Antibody Edits at a Thioesterase Surface: Worked Steps

The target is a thioesterase from Niveibacterium; the sequence may cover only one domain of it.

Target sequence: MSQAFSGEAAWLLDQVESALGALRAAVAPDCLRLGDAQIQIERSLPRGGDVEHHWTISESGRAGLRVAAYLAERNDPRPAVRISLTYVISDPLSGKPSLLDAERLARLNSLRA

Starting binder, an antibody Fv with heavy chain H: and light chain L:, each numbered sequentially: VH: QVQLVQSGAELKKPGSSVKVSCKASGYTFTDQYMNWVKQAPGQGLEWIGRIDPDDGETHYNQDFKDKATLTVDKSTNTAYMELSSLRSEDTAVYYCARETYFGIEDWGQGTLVTVSS VL: DIQMTQSPSTLSASVGDRVTITCKASENVYNQFSWYQQKPGKAPKLLIYGADNLQTGVPSRFSGSGSGTDFTLTISSLQPDDFATYYCGQGLGDTWTFGQGTKVEVK

The two are predicted to dock like this:
């Protein structure tokens, strides 16, 4: 069995990461560095079809964020793919992890459902 | 797989000092803070301070700033805590604890320091 | 500094009981909050991080809830292995603070 999901997994990850603009704005001027991704495919999603993105911040640590996301077809709200992302918040100049302060935690809290 | 192995128990006299070691393995030592925590007999957990192993930067609980000194040796992946001017109330188990991006997760086995005259 | 106050200090319970321990922070700590278990002679063990996330290997009878200032650890059906002392901890900013502990005893 070849890596049947390697290209699909990359495409699915890109779908979620492209939707994280508000998250990136909340941690600015620092960056999000992806440390881990877990993808669970319950059923296939159509390429070129209408795919909806849903994500939440599942946890904010001292320099880490976890994002819980799912993808669904527009006309079927049941999650088809579940994605868990772990990010390290990093100083773009030094590359070192940056601790979340109260101000950025407040911004992140405003993004939680 | 993460392991924090601390040095053995110490019996000390008042006025002396002690240096407790904590050797880390199973992760990149310089990427994560090392914390130290005191637990006196029958008492709760009291945070002493933390050190960033990458550059040696420290933050201390105000109650320990004149008592504890935290250092690291990056070449041996080892953190150290030195306690100075020991008194009987310094008798406790001392833990090192690794802090990940989400908080304190892994703890050493503890080092009993006993101060008696 | 942020102070953490646990309730109760000691709790007597039987196997099978639902146990609830609370912790109150003096300031908003968001989800920067963890629960630890400690048995006699052992190091503390992380149970719950980020207020409600179960650490790997921790039985599902443990759960955490709350955010901001009020947090709860629940053991849905107490087992013999769960008689221990429980600590809350918070790590907002550069410091850590622990609660005073809750001892869960037989009976």
């Amino acid at each position: 069995m070849s890596q049947a999901f390697s290209g699909e997994a990359a495409w699915l990850l890109d779908q979620v990461e492209s939707a994280l603009g508000a998250l990136r704005a909340a941690v600015a001027p620092d960056c999000l560095r992806l440390g881990d991704a877990q993808i669970q495919i319950e059923r296939s999603l159509p390429r070129g079809g209408d795919v909806e993105h849903h994500w939440t911040i599942s946890e904010s640590g001292r320099a880490g964020l976890r994002v819980a996301a799912y993808l669904a077809e527009r006309n079927d709200p049941r999650p088809a793919v579940r994605i868990s992302l772990t990010y390290v918040i990093s100083d773009p100049l030094s590359g070192k992890p940056s601790l979340l302060d109260a101000e950025r935690l407040a911004r992140l809290n405003s993004l939680r459902a | 797989q993460v392991q924090l192995v601390q040095s053995g128990a110490e019996l000390k006299k008042p006025g002396s000092s002690v240096k407790v070691s904590c050797k880390a393995s199973g992760y990149t030592f310089t990427d994560q803070y090392m914390n130290w925590v005191k637990q006196a007999p029958g008492q709760g957990l009291e945070w002493i301070g933390r050190i960033d192993p990458d550059d040696g930067e420290t933050h201390y609980n105000q109650d320990f700033k004149d008592k504890a000194t935290l250092t690291v040796d990056k070449s041996t992946n080892t953190a150290y805590m030195e306690l100075s001017s020991l008194r009987s109330e310094d008798t406790a188990v001392y833990y090192c604890a690794r802090e990940t991006y989400f908080g304190i997760e892994d703890w050493g086995q503890g080092t009993l320091v006993t101060v008696s005259s | 500094d942020i102070q953490m106050t646990q309730s109760p200090s000691t709790l007597s319970a039987s196997v099978g009981d639902r146990v609830t321990i609370t912790c109150k922070a003096s300031e908003n700590v968001y989800n920067q909050f963890s629960w630890y278990q400690q048995k006699p002679g052992k190091a503390p063990k992380l149970l719950i991080y980020g207020a409600d996330n179960l650490q790997t290997g921790v039985p599902s009878r443990f759960s955490g809830s709350g955010s901001g200032t009020d947090f709860t650890l629940t053991i849905s059906s107490l087992q013999p292995d769960d008689f221990a002392t429980y600590y809350c901890g918070q790590g907002l900013g550069d410091t850590w603070t622990f609660g005073q502990g809750t001892k869960v005893e037989v009976k």

The structures and the changes in binding described below are all computed; none has been measured.

1. The first edit is L:G91R. Relative to the starting design, it is predicted to disfavor complex formation with the target, and by a large margin. L:Gly91 sits in CDR-L3, where its backbone hydrogen-bonds to target Arg62, a loop residue. With arginine there, the model finds no placement of the side chain that can be trusted, so the new contacts cannot be read. A likely reason for the drop is charge: the edit brings a second positive group towards an arginine that is already positive. The edit is dropped, and the starting design remains the best design so far.

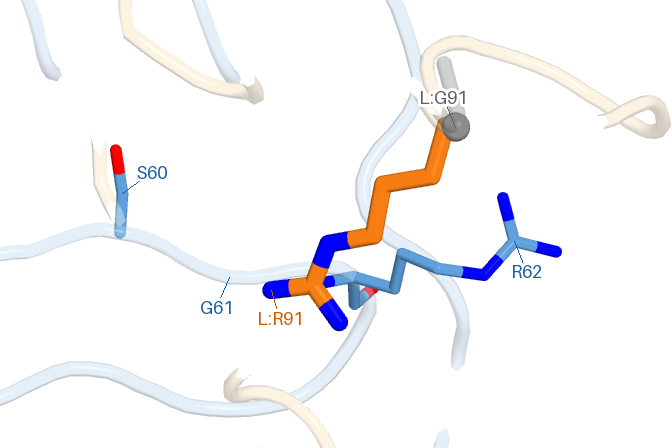
L:G91R laid onto the earlier design's pose, with the old residue gray, the new side chain orange and target residues Ser60, Gly61 and Arg62 blue. Dashes in these pictures mark polar contacts in a single prediction; only those that persist from model to model count as bonds in the text.

2. Next comes H:Y33F, in CDR-H1. Predicted affinity: no real departure from the best design so far. H:Tyr33 rests against target Leu99, a loop residue, and phenylalanine rests against it too. Elsewhere, H:Glu57 picks up a salt bridge with target Lys96, with no visible benefit overall. The two side chains differ only by a hydroxyl, so the inference is that this hydroxyl matters little here, while the aromatic ring does the work at Leu99. The edit is not kept.

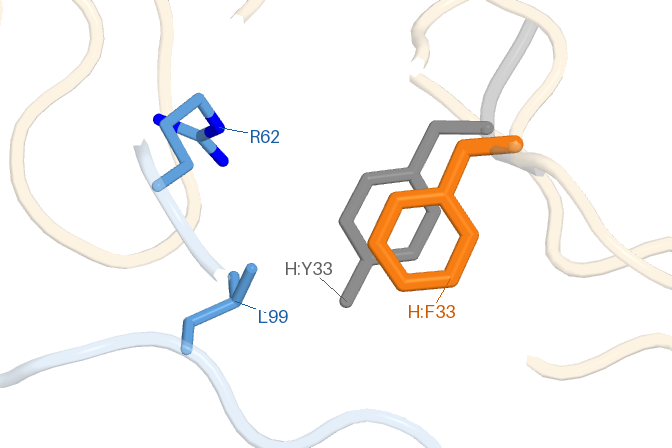
H:Y33F beside target residues Arg62 and Leu99.

3. The same position is now given a larger ring, H:Y33W. The verdict for this variant is an improved binder, as predicted. Tyrosine touched only target Leu99; tryptophan covers Leu99 and also reaches the neighboring Pro97. Both are nonpolar loop residues, and the broader aromatic surface of tryptophan probably suits them better than either smaller ring. The edit is carried forward, and the design with H:Trp33 becomes the best design so far.

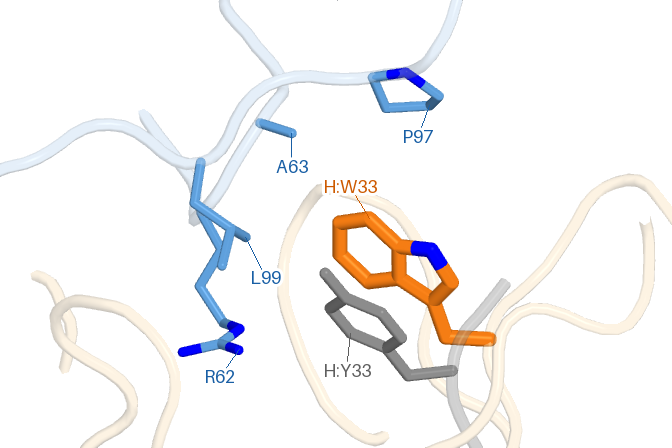
H:Y33W beside target residues Arg62, Ala63, Pro97 and Leu99.

4. This step joins two light-chain edits, L:Y30F/L:G91Q. With both in place, the association of the binder with the target is predicted to improve. L:Tyr30, in CDR-L1, lies against a target helix, touching Ala102, Leu105, Ala106 and Asn109. Phenylalanine keeps the first three and gives up the polar Asn109. In CDR-L3, L:Gly91 loses its backbone hydrogen bond to target Arg62, but the glutamine side chain now lies against that same arginine, and the backbone of neighboring L:Asp94 hydrogen-bonds to it. H:Phe102 no longer touches target Ser60. A plausible reading is that a purely nonpolar ring fits the nonpolar part of the helix, and that an uncharged side chain is easier to place near Arg62 than the arginine of step 1. The two edits came together, so neither can claim the gain. Both are carried forward.

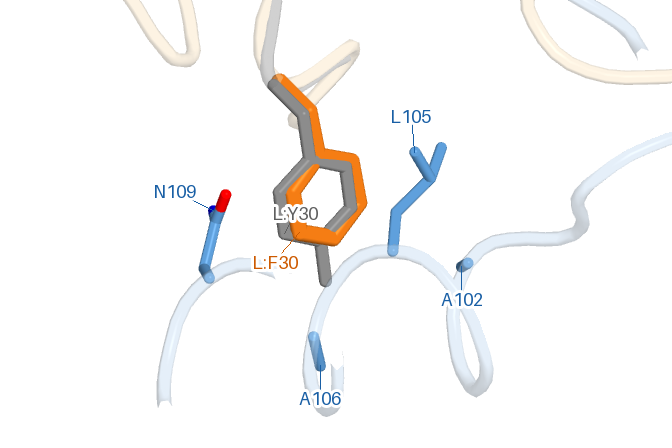
L:Y30F beside target residues Ala102, Leu105, Ala106 and Asn109.

5. H:I104S replaces a greasy residue in CDR-H3 with a small polar one. The variant is predicted to rank above the best design so far. The contacts do not say why. Residue H:104 has no lasting contact with the target before or after the edit, and the other changes are losses: H:Trp33 leaves target Pro97, while H:Phe102 and L:Gln32 leave target Gly61. The honest lesson is that a residue away from the target can shift a prediction without an explanation at the interface. The edit is carried forward.

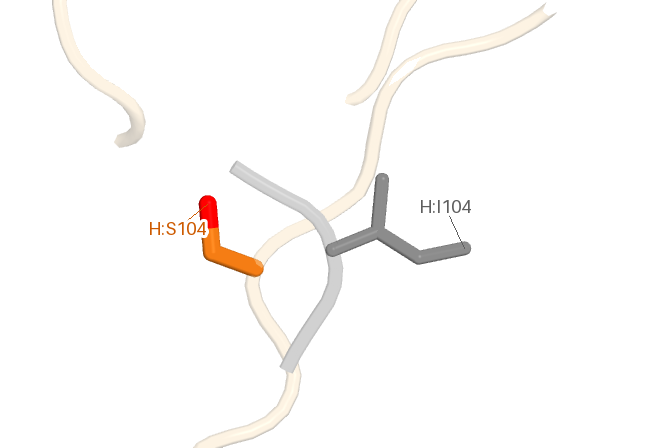
H:I104S, with no target residue close enough to be drawn.

6. L:F30P returns to the light-chain position that faces the helix. In this variant the binder is predicted to underperform the best design so far. L:Phe30 covers target Ala102, Leu105 and Ala106; proline holds on to Ala102 alone. The side chain of the next residue, L:Asn31, also loses its hydrogen bond to the backbone of target Ser60. Proline is nonpolar but smaller and has no aromatic ring, so it probably leaves much of this helical surface uncovered. The edit is dropped.

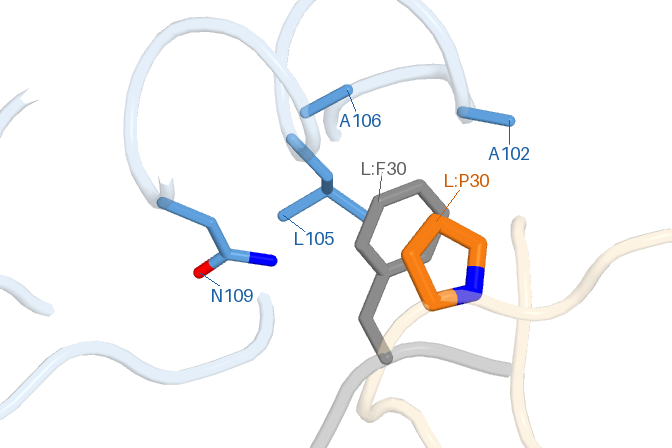
L:F30P beside target residues Ala102, Leu105, Ala106 and Asn109.

7. Two edits are tried together, H:F102W/L:G93I. Relative to the best design so far, the pair is predicted to disfavor complex formation. H:Phe102, in CDR-H3, touches target Glu59, Gly64, Leu65, Arg66 and Thr86. Tryptophan keeps most of these, loses Leu65 and gains Val88. In CDR-L3, L:Gly93 gives up its backbone hydrogen bond to target Arg62, and the new isoleucine lies against target Asp101 instead. An oily side chain is a poor partner for a charged one, which may contribute to the decline. Some contacts appear elsewhere, with H:Trp33 meeting Arg62 and L:Asn31 hydrogen-bonding to Ser60, but they do not rescue the prediction. Which edit does the harm is not settled. Neither is kept.

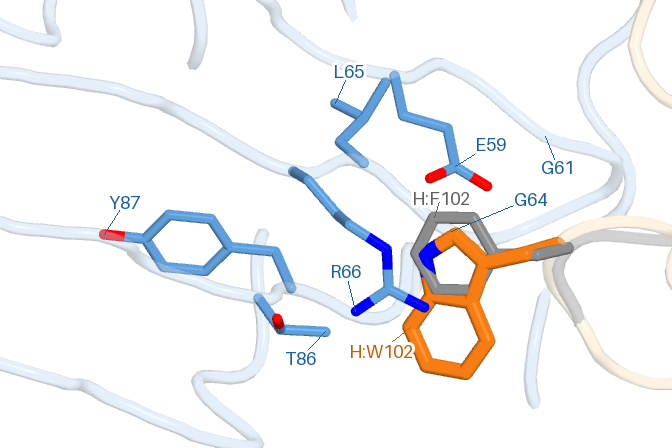
H:F102W beside target residues Glu59, Gly61, Gly64, Leu65, Arg66, Thr86 and Tyr87.

8. The next pair is H:R50Y/H:Y101V. Predicted affinity: no clear departure from the best design so far. H:Arg50, in CDR-H2, sits near target Arg62, like charge facing like; tyrosine removes that clash and rests on target Leu99. In CDR-H3, H:Tyr101 pairs with target Arg62, Ala63 and Gly64 through backbone hydrogen bonds and lies against Ala63, Val88 and Pro97. Valine keeps all of this and also touches Gly64. H:Trp33 regains Pro97. The backbone pairing does not depend on the side chain, which may be why so large a change at H:101 is tolerated. The pair is not kept.

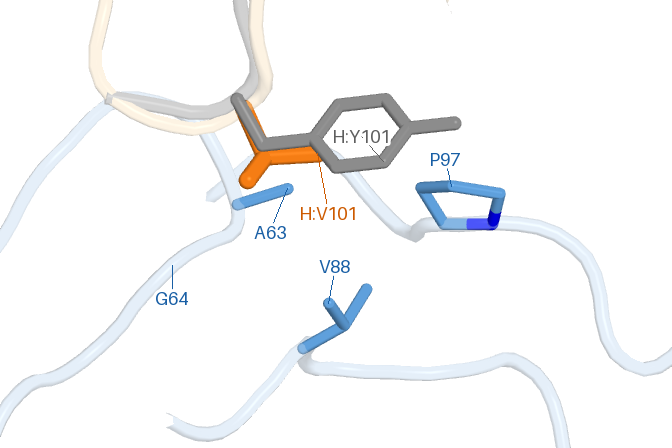
H:Y101V, from the paired edit, beside target residues Ala63, Gly64, Val88 and Pro97.

9. The same two positions now take aromatic residues, H:R50F/H:Y101W. The verdict is an impaired binder, by prediction. H:Phe50 escapes the like-charge encounter with target Arg62 but finds no lasting contact of its own. H:Trp101 keeps the backbone hydrogen bonds and the same neighbors as tyrosine, and L:Asn31 gains a hydrogen bond to target Ser60. Little in these contacts accounts for the decline, and the pairing leaves open which edit is responsible. Both are dropped.

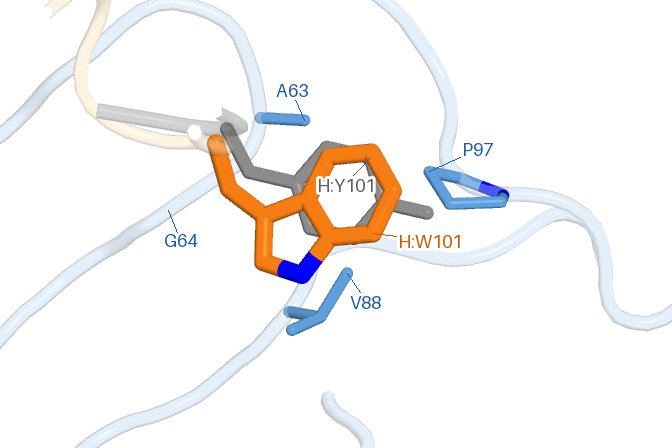
H:Y101W beside target residues Ala63, Gly64, Val88 and Pro97.

10. H:F102I tests an aliphatic side chain where step 7 tried a larger aromatic one. With it, the association with the target is predicted to hold. Isoleucine touches only target Gly64 and Leu65, giving up Glu59, Arg66 and Thr86. The light chain rearranges: L:Gln32 moves its side-chain hydrogen bond from the backbone of Gly61 to that of Arg62 and now lies against Gly61, L:Asn31 hydrogen-bonds to Ser60 in a different way, and L:Gln91 loses its backbone hydrogen bond to Arg62. Isoleucine is still nonpolar, which may be enough beside Leu65. The edit is not kept.

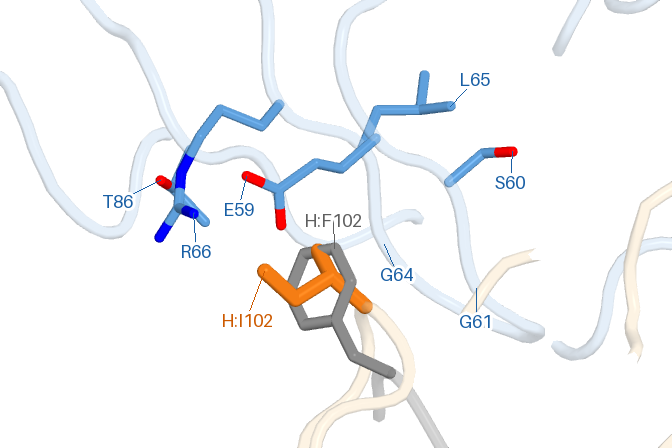
H:F102I beside target residues Glu59, Ser60, Gly61, Gly64, Leu65, Arg66 and Thr86.

11. H:E57D shortens an acidic side chain in CDR-H2. The variant is predicted to rank alongside the best design so far. Glutamate forms a salt bridge with target Lys96, a loop residue, and aspartate forms one as well. The negative charge is preserved, and that seems to be what counts here. The edit is not kept.

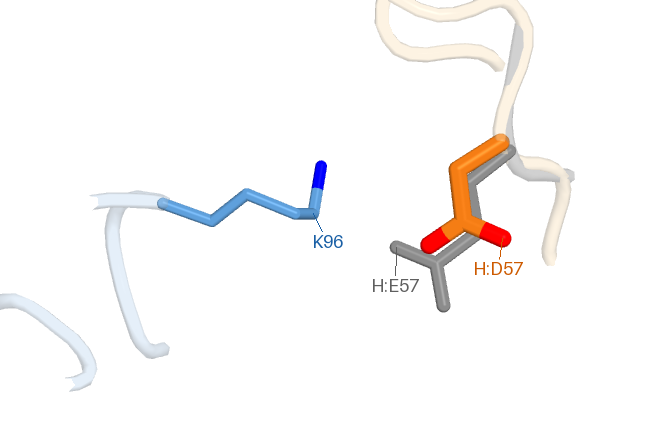
H:E57D beside target residue Lys96.

12. L:D94Y puts an aromatic ring in CDR-L3. This binder is predicted to match the best design so far. L:Asp94 has only a marginal contact with target Leu99, whereas tyrosine lies firmly against it. H:Trp33 also meets target Arg62, and L:Gln32 hydrogen-bonds to that arginine. The added contacts bring no predicted gain, and the structure does not show why. The edit is not kept.

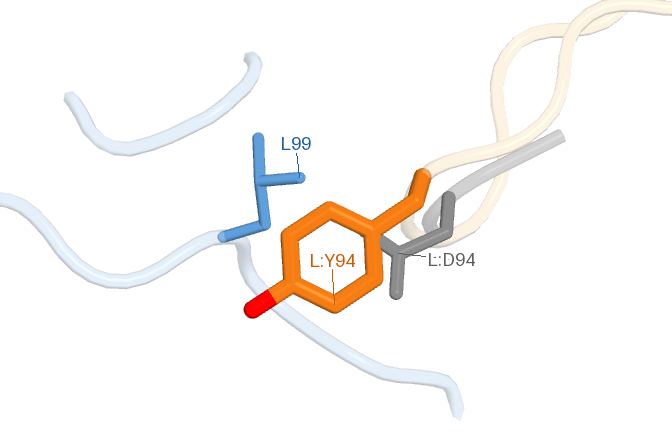
L:D94Y beside target residue Leu99.

13. L:F30L keeps a nonpolar side chain against the helix but removes the ring. Relative to the best design so far, it is predicted to disfavor complex formation strongly. Leucine touches target Leu105 but loses Ala102 and Ala106. Two side-chain hydrogen bonds disappear as well: L:Asn31 to the backbone of Ser60, and L:Gln32 to the backbone of Gly61. Together with the proline of step 6, this suggests that being nonpolar is not sufficient at L:30, and that the aromatic ring matters. The edit is dropped.

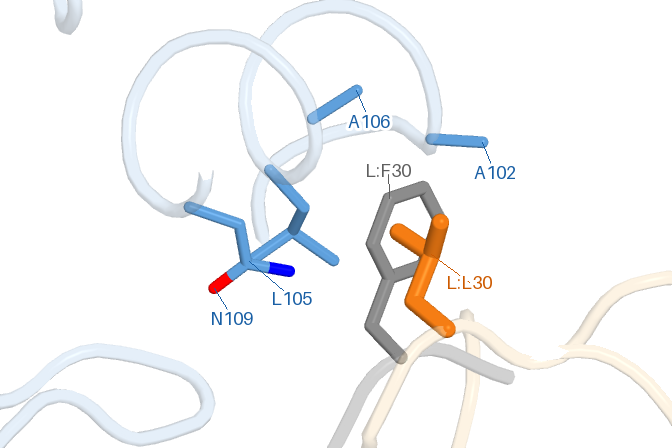
L:F30L beside target residues Ala102, Leu105, Ala106 and Asn109.

14. Two edits come together, H:E99H/L:L92F. Predicted affinity: a large decline from the best design so far. H:Glu99, in CDR-H3, forms a salt bridge with target Arg62; histidine makes no lasting contact. In CDR-L3, L:Leu92 lies against target Ala102, and phenylalanine adds Leu105 and a backbone hydrogen bond to Arg62. L:Tyr49 gains contact with Glu59 and L:Gln32 with Gly61. Against this, H:Glu57 loses its salt bridge with Lys96, H:Tyr101 loses its backbone pairing with Arg62, and H:Arg50 is no longer near that residue. Losing the acidic partner of Arg62 is a plausible cause, but the pairing prevents a firm assignment. Both are dropped.

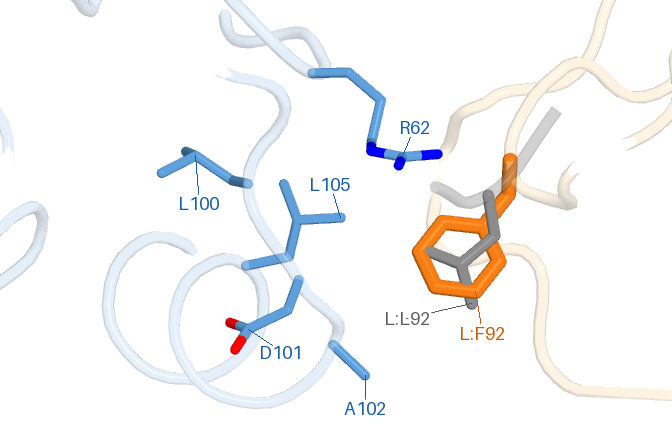
L:L92F beside target residues Arg62, Leu100, Asp101, Ala102 and Leu105.

15. L:G93E revisits a position from step 7. The verdict is an equivalent binder, again by prediction. The backbone hydrogen bond from L:93 to target Arg62 survives. The glutamate side chain hydrogen-bonds to the backbone of target Ala102 but also lies against Asp101, and L:Asn31 gains a hydrogen bond to Ser60. The new bond may be offset by placing one negative charge beside another. The edit is not kept.

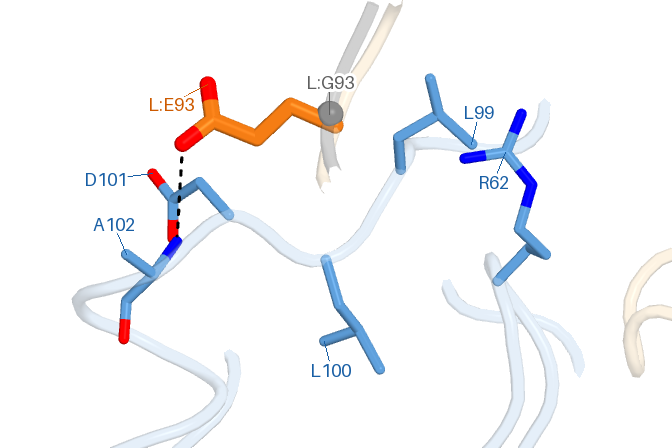
L:G93E beside target residues Arg62, Leu99, Leu100, Asp101 and Ala102.

16. H:Y101V is now tried alone. With it, the association with the target is predicted to hold. As in step 8, valine keeps the backbone hydrogen bonds to target Arg62, Ala63 and Gly64, stays against Ala63, Val88 and Pro97, and adds Gly64. H:Trp33 touches Pro97, and L:Asn31 hydrogen-bonds to Ser60. A smaller nonpolar side chain seems adequate among these largely nonpolar neighbors. The edit is not kept.

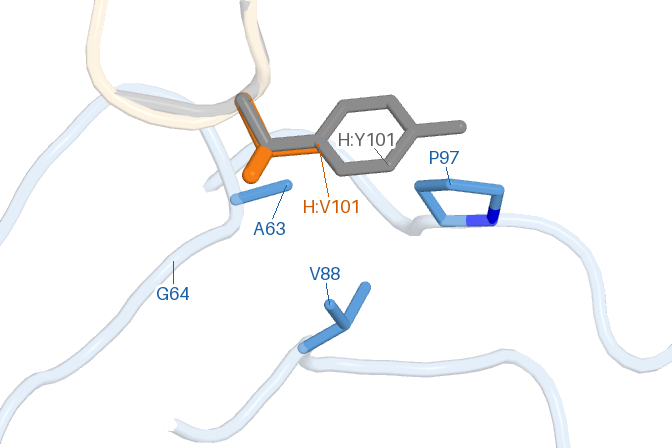
H:Y101V, tried alone, beside target residues Ala63, Gly64, Val88 and Pro97.

17. H:Y101H places a more polar ring at the same position. The variant is predicted to rank alongside the best design so far. Histidine keeps both the backbone pairing and the contacts with target Ala63, Val88 and Pro97; H:Trp33 meets Arg62, and L:Asn31 hydrogen-bonds to Ser60. The shared backbone pairing again offers a likely reason for the tolerance. The edit is not kept.

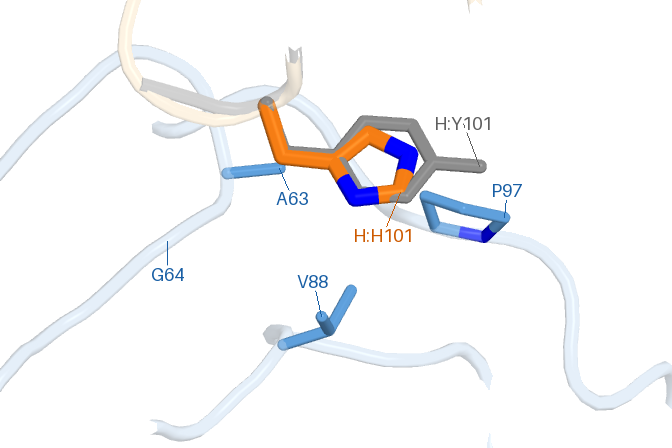
H:Y101H beside target residues Ala63, Gly64, Val88 and Pro97.

The overall best is therefore the design reached at step 5, carrying H:Y33W/H:I104S/L:Y30F/L:G91Q. It is predicted to bind far better than the starting design.

Final binder: VH: QVQLVQSGAELKKPGSSVKVSCKASGYTFTDQWMNWVKQAPGQGLEWIGRIDPDDGETHYNQDFKDKATLTVDKSTNTAYMELSSLRSEDTAVYYCARETYFGSEDWGQGTLVTVSS VL: DIQMTQSPSTLSASVGDRVTITCKASENVFNQFSWYQQKPGKAPKLLIYGADNLQTGVPSRFSGSGSGTDFTLTISSLQPDDFATYYCGQQLGDTWTFGQGTKVEVK

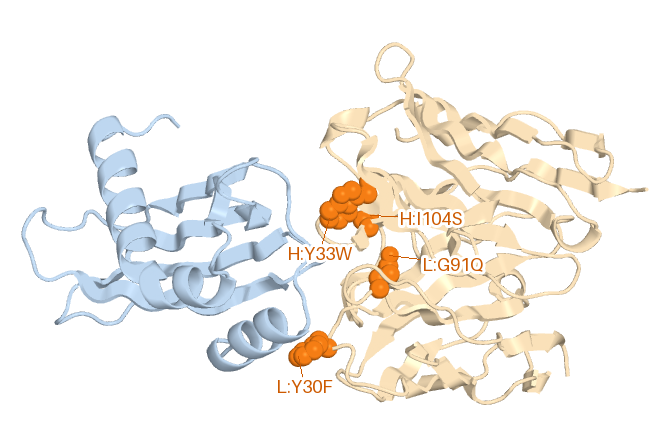
The whole final complex, target pale blue and binder pale orange, with the side chains that differ from the start as orange spheres.

What this target wants from a binder, as far as the predictions go, is an aromatic grip at two places and negative charge between them. At L:30, facing the helix around Ala102, Leu105 and Ala106, they favor phenylalanine; proline and leucine both fare worse. At H:33, over Leu99 and Pro97, they favor tryptophan, with tyrosine and phenylalanine about equal behind it.

Charge should complement the target's. Acidic residues at H:52, H:55 and H:57 face Lys96, and at H:57 aspartate serves as well as glutamate. H:Glu99 pairs with Arg62 and looks worth keeping, though its replacement was tested only alongside another edit. Near Arg62, avoid adding positive charge at L:91; glutamine is acceptable there, at least together with L:Phe30.

Other positions are more forgiving. H:101 holds the target through its backbone and accepts valine or histidine; tryptophan is doubtful, having been tried only in a losing pair. H:102 accepts phenylalanine or isoleucine beside Leu65, with tryptophan under similar doubt. L:93 accepts glycine or glutamate, both of which keep the backbone bond to Arg62, while isoleucine lost it in a losing pair. Finally, serine at H:104 is favored for reasons the contacts do not reveal, so it should not be turned into a rule.